NleG is an E3 ubiquitin-protein ligase from Escherichia coli O157:H7. The site of interest is a helix rich in hydrophobic side chains, together with the strands and loops beside it. Here we compare a series of variants of a helical, 94-residue minibinder against it. Every structure and binding outcome below is computed, not measured.

Target sequence: MPVILNFSSERVLSESELEALRHVGRVSQSEQLVVRGRTMRLHHISFMDSFSVEPVSGGLLDRLSARGHRLLAENLEIQLNRGHTFLQAFRLYMEQSRATPCTRQNVSSAIQNKINSHAFTVSHQDFSCHEQHLNCPITLCIPETGVFVRNAKNSEICSLYDHNALTELIRRNAPHPLSREPFVPEMIVSKDECHFNLIEQYFCILATQNICTRI

Starting binder: MEEERERRRKFRRQFSKFGRLLRRMRGRLPRRLRRFYGGFDRLEEAERAGESDEDEAPDVVRDFLRENLSEEELEEFLDILEENAEEIDEEVNQ

Predicted structure:
């Protein structure tokens, strides 16, 4: 949606007006502006939190007065970047680089914390299903300590995984064994949310069906 | 985007001036942060040899910082730079 400005060649925009435009640029990354009937494009340069304004040629009249159009764009660009410093850009550049490795590790840590908090001791006596349904898809054995994991991000079907084997997959940043998707924290579910569907013969998260028992 | 490439080139040129300023400021920086100069030394050597690439300068410095400073040391360095922000801006924008 274009932003329309009443802007004279002599007018300096207020700080509140400038910050509103900066906000639009940060949110949209690229936005069309209409200034005194002339179309311009606002760009946000994210790595340094700065802005550029380019004239957009809309027709013959714009080409006949291209110098004035360009000067108007340059003036707006100068105002938007008032106060921008090299050190601000440098800090943002260094922080972006650090955030990438930390973001990946933070997701892995969040998943591991959820695995640890939802792990439970597995005893077949507590289940109504045949023991074959208790085999971990990784180890092919019934785990001593297990965690229920959705078969896919949005699946209502889950499987029981060995705690240690699952921890190793997360440590290696390996994809989900069944869906081949990246692991996300929403895939780790509590045993209290899981029920065995005796008709369909799988664990599911919905408690409303059939002859499901508590896990 | 073409505008982003032009801004990256300007940023790279500013790195060179920034490095020279840091050398003049050597007495103001704690000794434990001396390893930071290595990234700028590498950049200056590449420029002198004619091997500089407009996109490589900030990456050289970033990679050096990652290899040689802890997260705590980097934050301390950045805080010291903020204390001198006006002088830095004047130098890099000459």
């Amino acid at each position: 949606m274009p932003v329309i400005l009443n802007f004279s060649s002599e007018r300096v925009l207020s700080e509140s007006e400038l910050e509103a435009l900066r906000h639009v640029g940060r949110v949209s990354q690229s936005e069309q502006l209409v200034v005194r009937g002339r179309t311009m494009r606002l760009h946000h340069i994210s790595f340094m939190d700065s802005f550029s304004v380019e004239p957009v040629s809309g027709g013959l009249l714009d080409r006949l007065s291209a110098r004035g159009h360009r000067l108007l764009a340059e003036n707006l660009e100068i105002q938007l970047n008032r106060g921008h410093t090299f050190l601000q850009a440098f800090r943002l550049y260094m922080e972006q680089s650090r955030a990438t490795p930390c973001t990946r590790q933070n997701v892995s840590s969040a998943i591991q914390n959820k695995i640890n908090s939802h792990a439970f001791t597995v005893s077949h006596q507590d289940f109504s299903c045949h023991e074959q349904h208790l085999n971990c898809p990784i180890t092919l054995c019934i785990p001593e300590t297990g965690v229920f994991v959705r078969n896919a991000k949005n699946s209502e079907i889950c499987s029981l995984y060995d705690h240690n084997a699952l921890t190793e997959l997360i440590r290696r940043n390996a994809p989900h064994p069944l869906s081949r998707e990246p692991f996300v924290p929403e895939m780790i579910v509590s045993k209290d949310e899981c029920h065995f569907n005796l008709i369909e013969q799988y664990f599911c998260i919905l408690a409303t069906q059939n002859i499901c028992t508590r896990i | 985007m073409e505008e982003e490439r032009e801004r990256r080139r300007k940023f790279r040129r500013q790195f060179s001036k920034f490095g020279r300023l840091l050398r003049r400021m050597r007495g103001r920086l704690p000794r434990r942060l001396r390893r930071f100069y290595g990234g700028f030394d590498r950049l200056e050597e590449a420029e002198r040899a004619g091997e500089s690439d407009e996109d490589e300068a900030p990456d050289v410095v970033r990679d050096f910082l990652r290899e040689n400073l802890s997260e705590e040391e980097l934050e301390e360095f950045l805080d010291i730079l903020e204390e001198n922000a006006e002088e830095i801006d004047e130098e890099v924008n000459q």

The starting binder is our first working design. Changes always refer to binder residues.

Round 1 alters Glu3 and Glu6 in helix 1, whose contacts are unknown because the starting binder cannot be placed reliably on the target. Should we expect Glu3→Pro/Glu6→Arg to shift binding?

Result: Yes, predicted binding improves, and both changes are kept. Pro3 rests against target His43, while Arg6 has no consistent partner. The proline contact or the loss of negative charge may help, but the pair cannot be separated here.

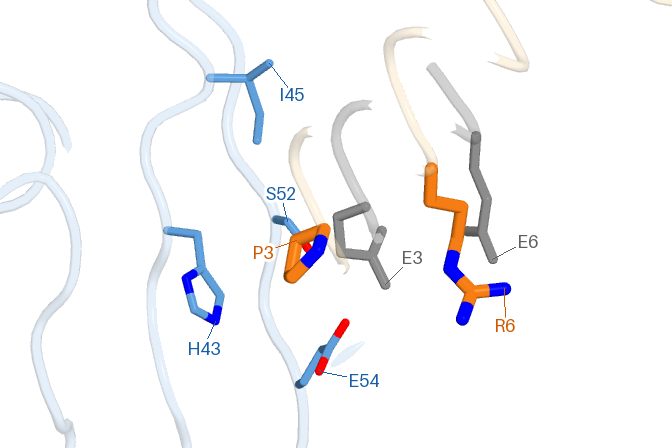
Glu3→Pro/Glu6→Arg with target His43, Ile45, Ser52 and Glu54, showing old side chains in gray, new ones in orange and target residues in blue. Here and below, any dashes link polar atoms that lie close in one sampled model; only those that persist from model to model count as bonds in the text.

Round 2 moves to helix 4, where Leu78 touches target Phe90 and Arg91, and Leu81 touches target Leu87. Would one anticipate weaker predicted binding from Leu78→Val/Leu81→Met?

Result: No, better binding is predicted, and both join the working design. Val78 and Met81 keep the same partners, so any gain may lie in a subtler hydrophobic fit.

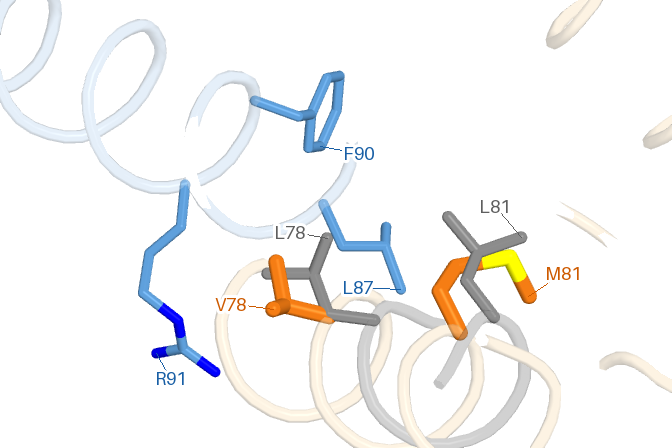
Leu78→Val/Leu81→Met with target Leu87, Phe90 and Arg91.

By round 3, Arg6 forms a salt bridge with target Glu54, and Val78 lies against target Phe90 and Arg91. Should Arg6→Lys/Val78→Asp go into affinity maturation?

Result: No, the pair is predicted to undermine binding severely. The binder has no reliable placement. Lysine preserves the positive charge, so the likelier cause is aspartate, which is costly to bury against an aromatic ring.

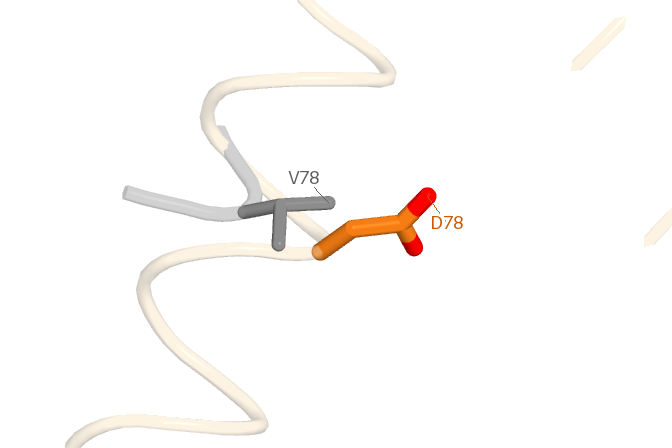
Val78→Asp, with the old binder overlaid on the new pose.

In round 4, helix 1 offers Ser16, with no stable target contact, and Phe18, which meets target Phe86 and Phe90. Should we expect Ser16→Ile/Phe18→Leu to leave binding intact, or alter it?

Result: Alter it, for the worse, according to the prediction, so neither is kept. Leu18 reaches only target Phe86, binder Phe15 loses that same partner, and Ile16 finds none. Thinner aromatic packing or an indirect effect of isoleucine could be responsible.

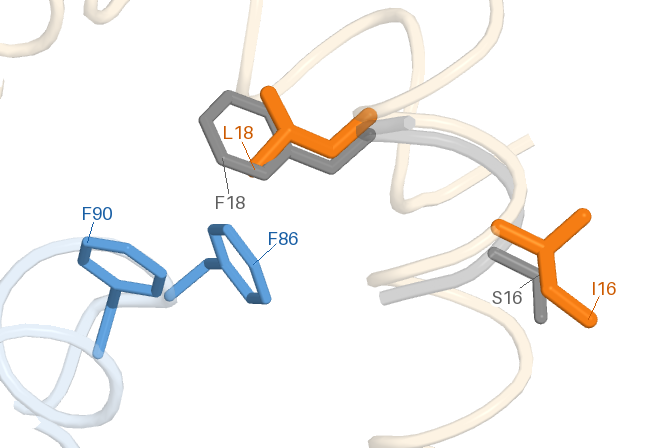
Ser16→Ile/Phe18→Leu with target Phe86 and Phe90, the old binder overlaid on the new pose.

Round 5 takes Phe15, which also sits on target Phe86 and Phe90, and Asp89 in helix 4, which touches target Thr85 and hydrogen-bonds to the backbone of target Phe86. Would Phe15→Met/Asp89→Glu be expected to bind less well than the working design?

Result: No, better binding is expected, and both are carried forward. Their contacts are unchanged. Flexible methionine may settle more easily against the rings, or the longer glutamate may reach the backbone more comfortably.

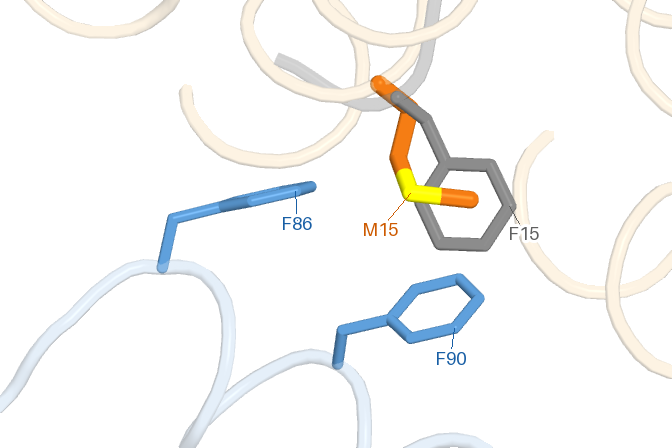
Phe15→Met with target Phe86 and Phe90.

Entering round 6, Met15 contacts target Phe86 and Phe90, while Val78 now touches only target Arg91. Should Met15→Leu/Val78→Tyr go forward?

Result: No, modelled binding is far worse. No dependable pose emerges, so contacts cannot explain the drop. One possibility is that tyrosine's hydroxyl is poorly accommodated in a largely hydrophobic spot.

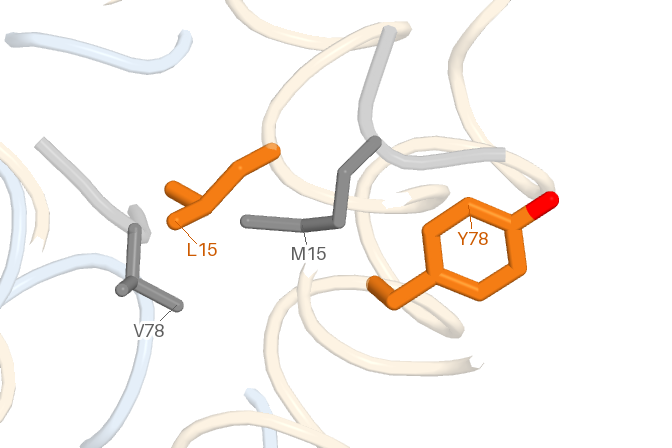
Met15→Leu/Val78→Tyr, with the old binder overlaid on the new pose.

Round 7 pairs Arg8, which leans from helix 1 onto target Phe47, with Glu89, still at target Thr85 and the Phe86 backbone. Should we expect Arg8→His/Glu89→Leu to preserve binding, or shift it?

Result: Shift it, with a large predicted loss, and the pair is dropped. The binder's position becomes uncertain. Leucine's side chain cannot hydrogen-bond to the start of the target helix, a plausible cause, though His8 may contribute.

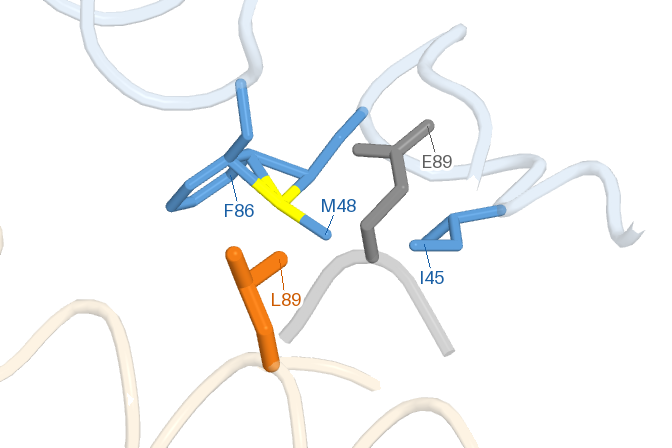
Glu89→Leu with target Ile45, Met48 and Phe86, the old binder overlaid on the new pose.

Round 8 revisits Phe18, on target Phe86 and Phe90, alongside Glu71 in helix 4, which forms a salt bridge with target Arg98. Would one anticipate weaker predicted binding from Phe18→Leu/Glu71→Pro?

Result: No, comparable binding is expected, and the working design stands. Leu18 retains only target Phe86, and Pro71 gives up the bridge. Both lost contacts seem dispensable, which turns suspicion in round 4 toward Ile16 or its combination with Leu18.

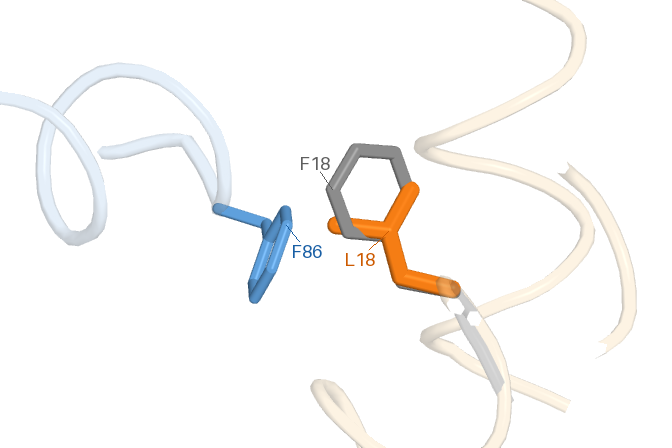
Phe18→Leu with target Phe86, the old binder overlaid on the new pose.

Round 9 changes only Arg6, the salt-bridge partner of target Glu54. Should Arg6→Ser go into affinity maturation?

Result: It is optional, as predicted binding is about the same, and Arg6 stays. Ser6 makes no lasting target contact, suggesting that this bridge adds little or that small adjustments elsewhere compensate.

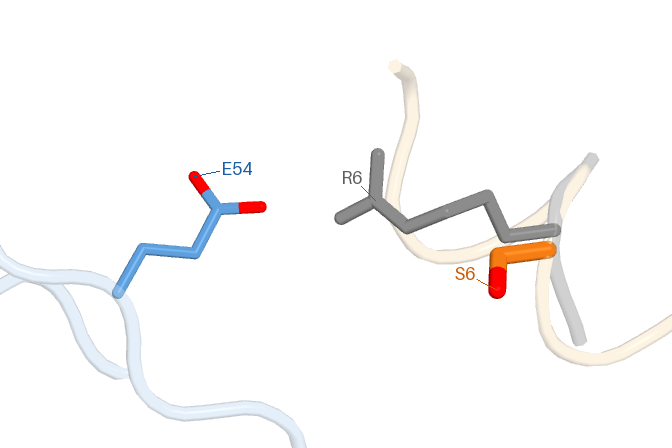
Arg6→Ser with target Glu54.

Round 10 turns to Arg66 in helix 3, which hydrogen-bonds to target Ser97 and the backbone of target Met94. Should we expect Arg66→His to leave binding intact, or alter it?

Result: Alter it, for the worse in the model, so Arg66 remains. His66 keeps both bonds and also rests on target Met94, so its own contacts do not explain the decline. The cost may lie elsewhere, as binder Phe11 loses target Ala89, binder Leu74 loses target Met94, and binder Pro58 loses a backbone hydrogen bond to target Tyr93.

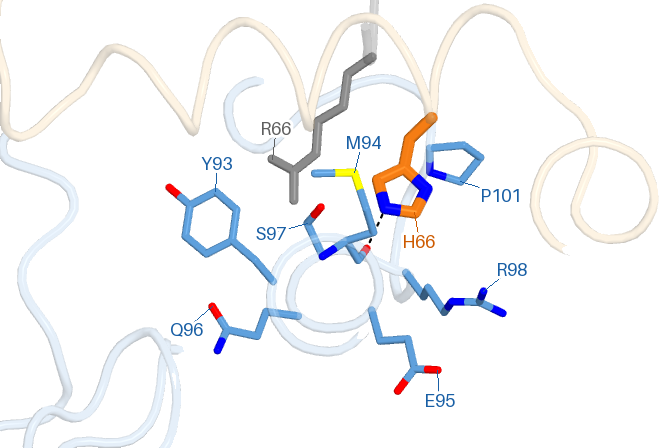
Arg66→His with target Tyr93, Met94, Glu95, Gln96, Ser97, Arg98 and Pro101.

In round 11, Leu65 of helix 3 sits against target Met94, and Ala85 of helix 4 just grazes target Leu87. Would Leu65→Phe/Ala85→Phe be expected to bind less well?

Result: Yes, predicted binding is much weaker, and neither is kept. The prediction settles on no clear arrangement. Either large ring could crowd the interface or the binder's own core.

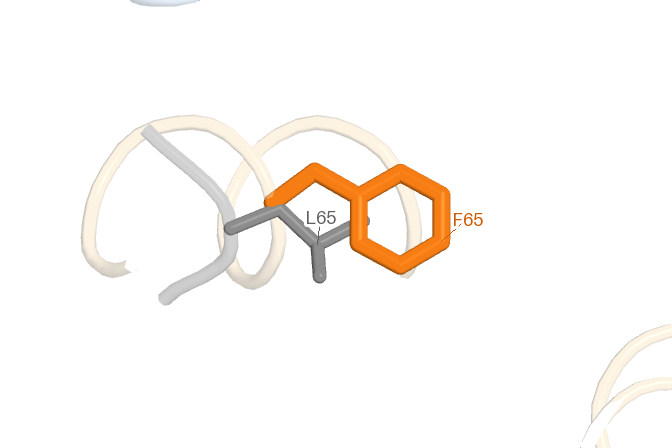
Leu65→Phe, with the old binder overlaid on the new pose.

Round 12 involves Arg7 in helix 1, lying across target Ile45, Phe47 and Met48, and Glu71, paired with target Arg98. Should Arg7→Lys/Glu71→Pro go forward?

Result: It is optional, since computed binding hardly moves, and the working design is unchanged. Lys7 keeps target Ile45 and adds a hydrogen bond to the target's Phe51 backbone and a salt bridge to target Glu77. Pro71 only brushes target Arg98. The gains and losses may simply balance.

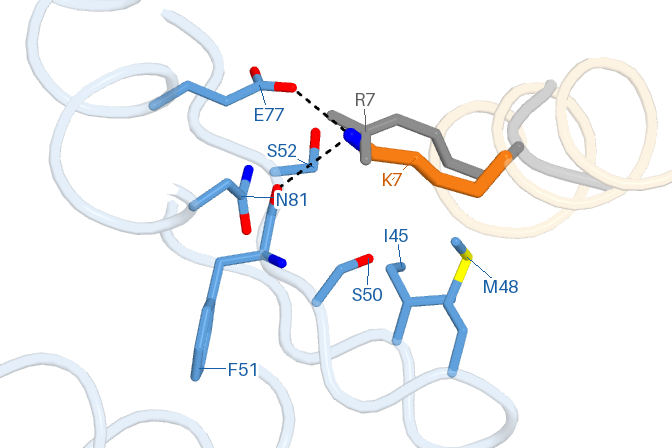
Arg7→Lys with target Ile45, Met48, Ser50, Phe51, Ser52, Glu77 and Asn81.

Round 13 takes Met15, on target Phe86 and Phe90, and Arg62 in helix 3, which contacts target Tyr93 and Met94 and hydrogen-bonds to target Gln96. Should we expect Met15→Tyr/Arg62→Trp to preserve binding, or shift it?

Result: Shift it, to far weaker predicted binding, and both are discarded. Tyr15 loses target Phe86, and Trp62 trades the hydrogen bond for contact with target Phe90. Binder Pro58 and Leu65 come off target Tyr93 and Met94 respectively, suggesting that added bulk displaces neighboring contacts.

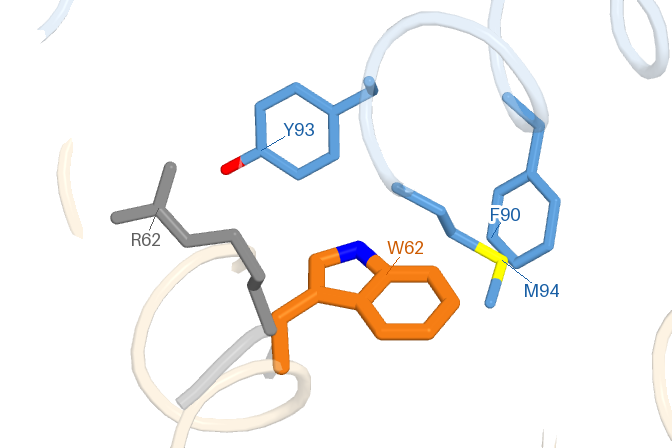
Arg62→Trp with target Phe90, Tyr93 and Met94, the old binder overlaid on the new pose.

Round 14 combines Met15, on the same target rings, with Leu69, a loop residue lacking a regular target partner. Would one anticipate weaker predicted binding from Met15→Leu/Leu69→Phe?

Result: No, similar binding is expected, and neither is adopted. Leu15 reaches both target Phe86 and Phe90, while Phe69 stays unengaged. Leucine appears acceptable here, pointing toward Tyr78 as the trouble in round 6.

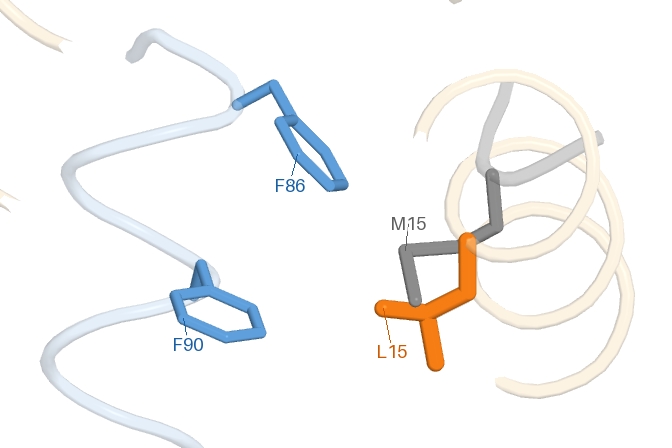
Met15→Leu with target Phe86 and Phe90.

Round 15 again alters Met15 at those rings, now with Asp59 in helix 3, whose backbone hydrogen-bonds to target Tyr93. Should Met15→Leu/Asp59→Glu go into affinity maturation?

Result: It is optional, with predicted binding essentially unaffected, so the working design holds. Leu15 again touches both rings. Glu59 keeps the hydrogen bond, presumably because that bond does not use the side chain.

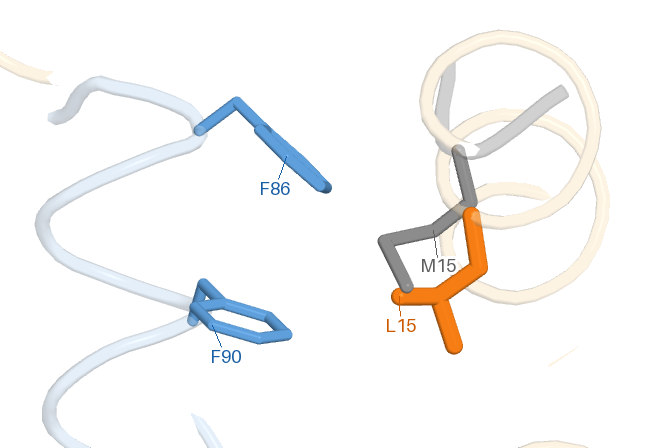
Met15→Leu beside target Phe86 and Phe90.

Round 16 changes Glu2, in a loop with no persistent target contact, and Val78, which touches target Arg91. Should we expect Glu2→Ser/Val78→Phe to leave binding intact, or alter it?

Result: Alter it, slightly for the better in the prediction, and both are kept. Ser2 remains unengaged, while Phe78 spans target Phe90, Arg91 and Met94. Broader packing is a plausible reason, although the change is not isolated. The contrast with tyrosine suggests that a ring fits here but its hydroxyl may not.

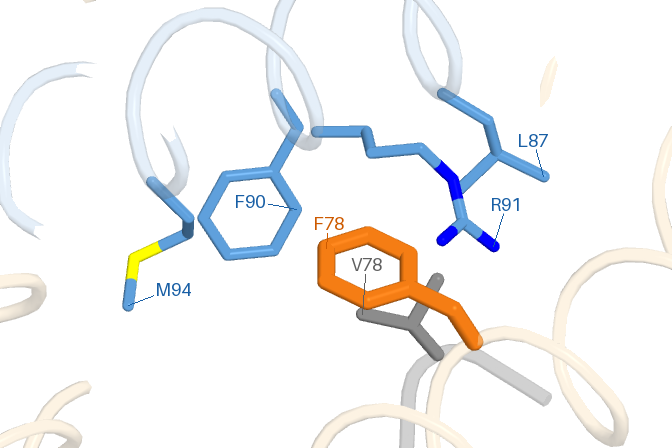
Val78→Phe with target Leu87, Phe90, Arg91 and Met94.

Round 17 returns to Arg7, stretched over target Ile45, Phe47 and Met48. Would Arg7→Ala be expected to bind less well than the working design?

Result: No, better binding is expected, and the change is kept. Ala7 still touches target Ile45 and Phe47, though not Met48. A methyl group may suit this hydrophobic patch because it spares the cost of confining a long, charged side chain.

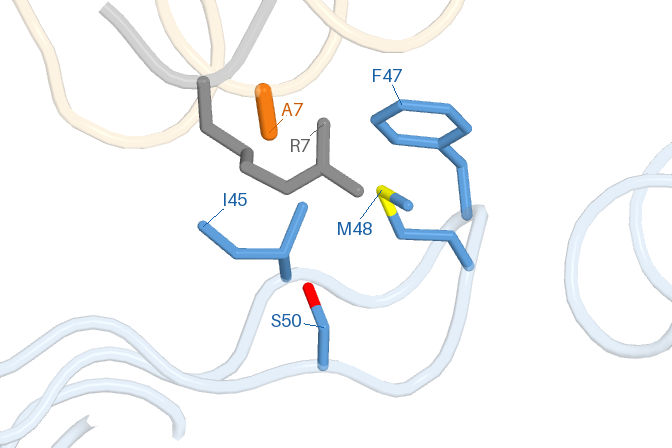
Arg7→Ala with target Ile45, Phe47, Met48 and Ser50.

The best design overall is this round 17 variant, carrying Glu2→Ser/Glu3→Pro/Glu6→Arg/Arg7→Ala/Phe15→Met/Leu78→Phe/Leu81→Met/Asp89→Glu. It ranks far above the start, and its interface is predicted with confidence.

Final binder: MSPERRARRKFRRQMSKFGRLLRRMRGRLPRRLRRFYGGFDRLEEAERAGESDEDEAPDVVRDFLRENLSEEELEEFFDIMEENAEEIEEEVNQ

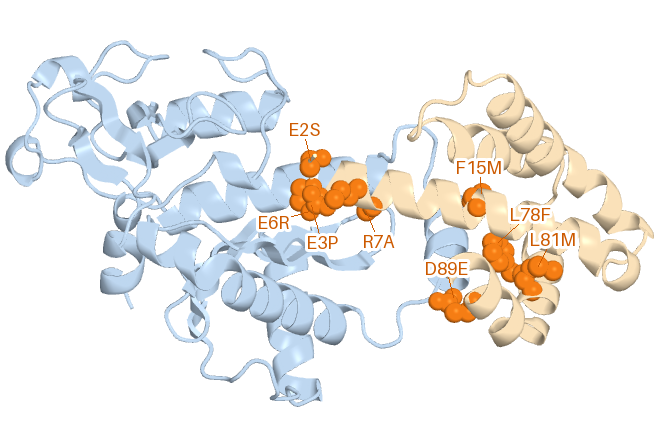
The final complex, with the target in pale blue, the binder in pale orange and side chains that differ from the start as orange spheres.

The predictions favor a binder that covers the target helix with well-fitted hydrophobic side chains. Binder Phe11, Met15 and Phe18 gather around target Phe86 and Phe90, binder Leu65 and Phe78 cover target Phe90 and Met94, and binder Met81 meets target Leu87. Methionine or leucine suits position 15, and phenylalanine or valine suits 78. Against target Ile45 and Phe47, a small alanine is preferred to arginine at binder position 7.

Around that core, the favored designs keep Pro3 by target His43, a hydrogen-bond acceptor at 89 for the target's Phe86 backbone, and arginines at 62 and 66 near target Met94. The salt bridges from binder positions 6 and 71 appear optional. The predictions argue against histidine at 66 and, less certainly because these changes came in pairs, against aspartate or tyrosine at 78, isoleucine at 16, His8 with Leu89, and bulky rings introduced together at 15 and 62 or at 65 and 85.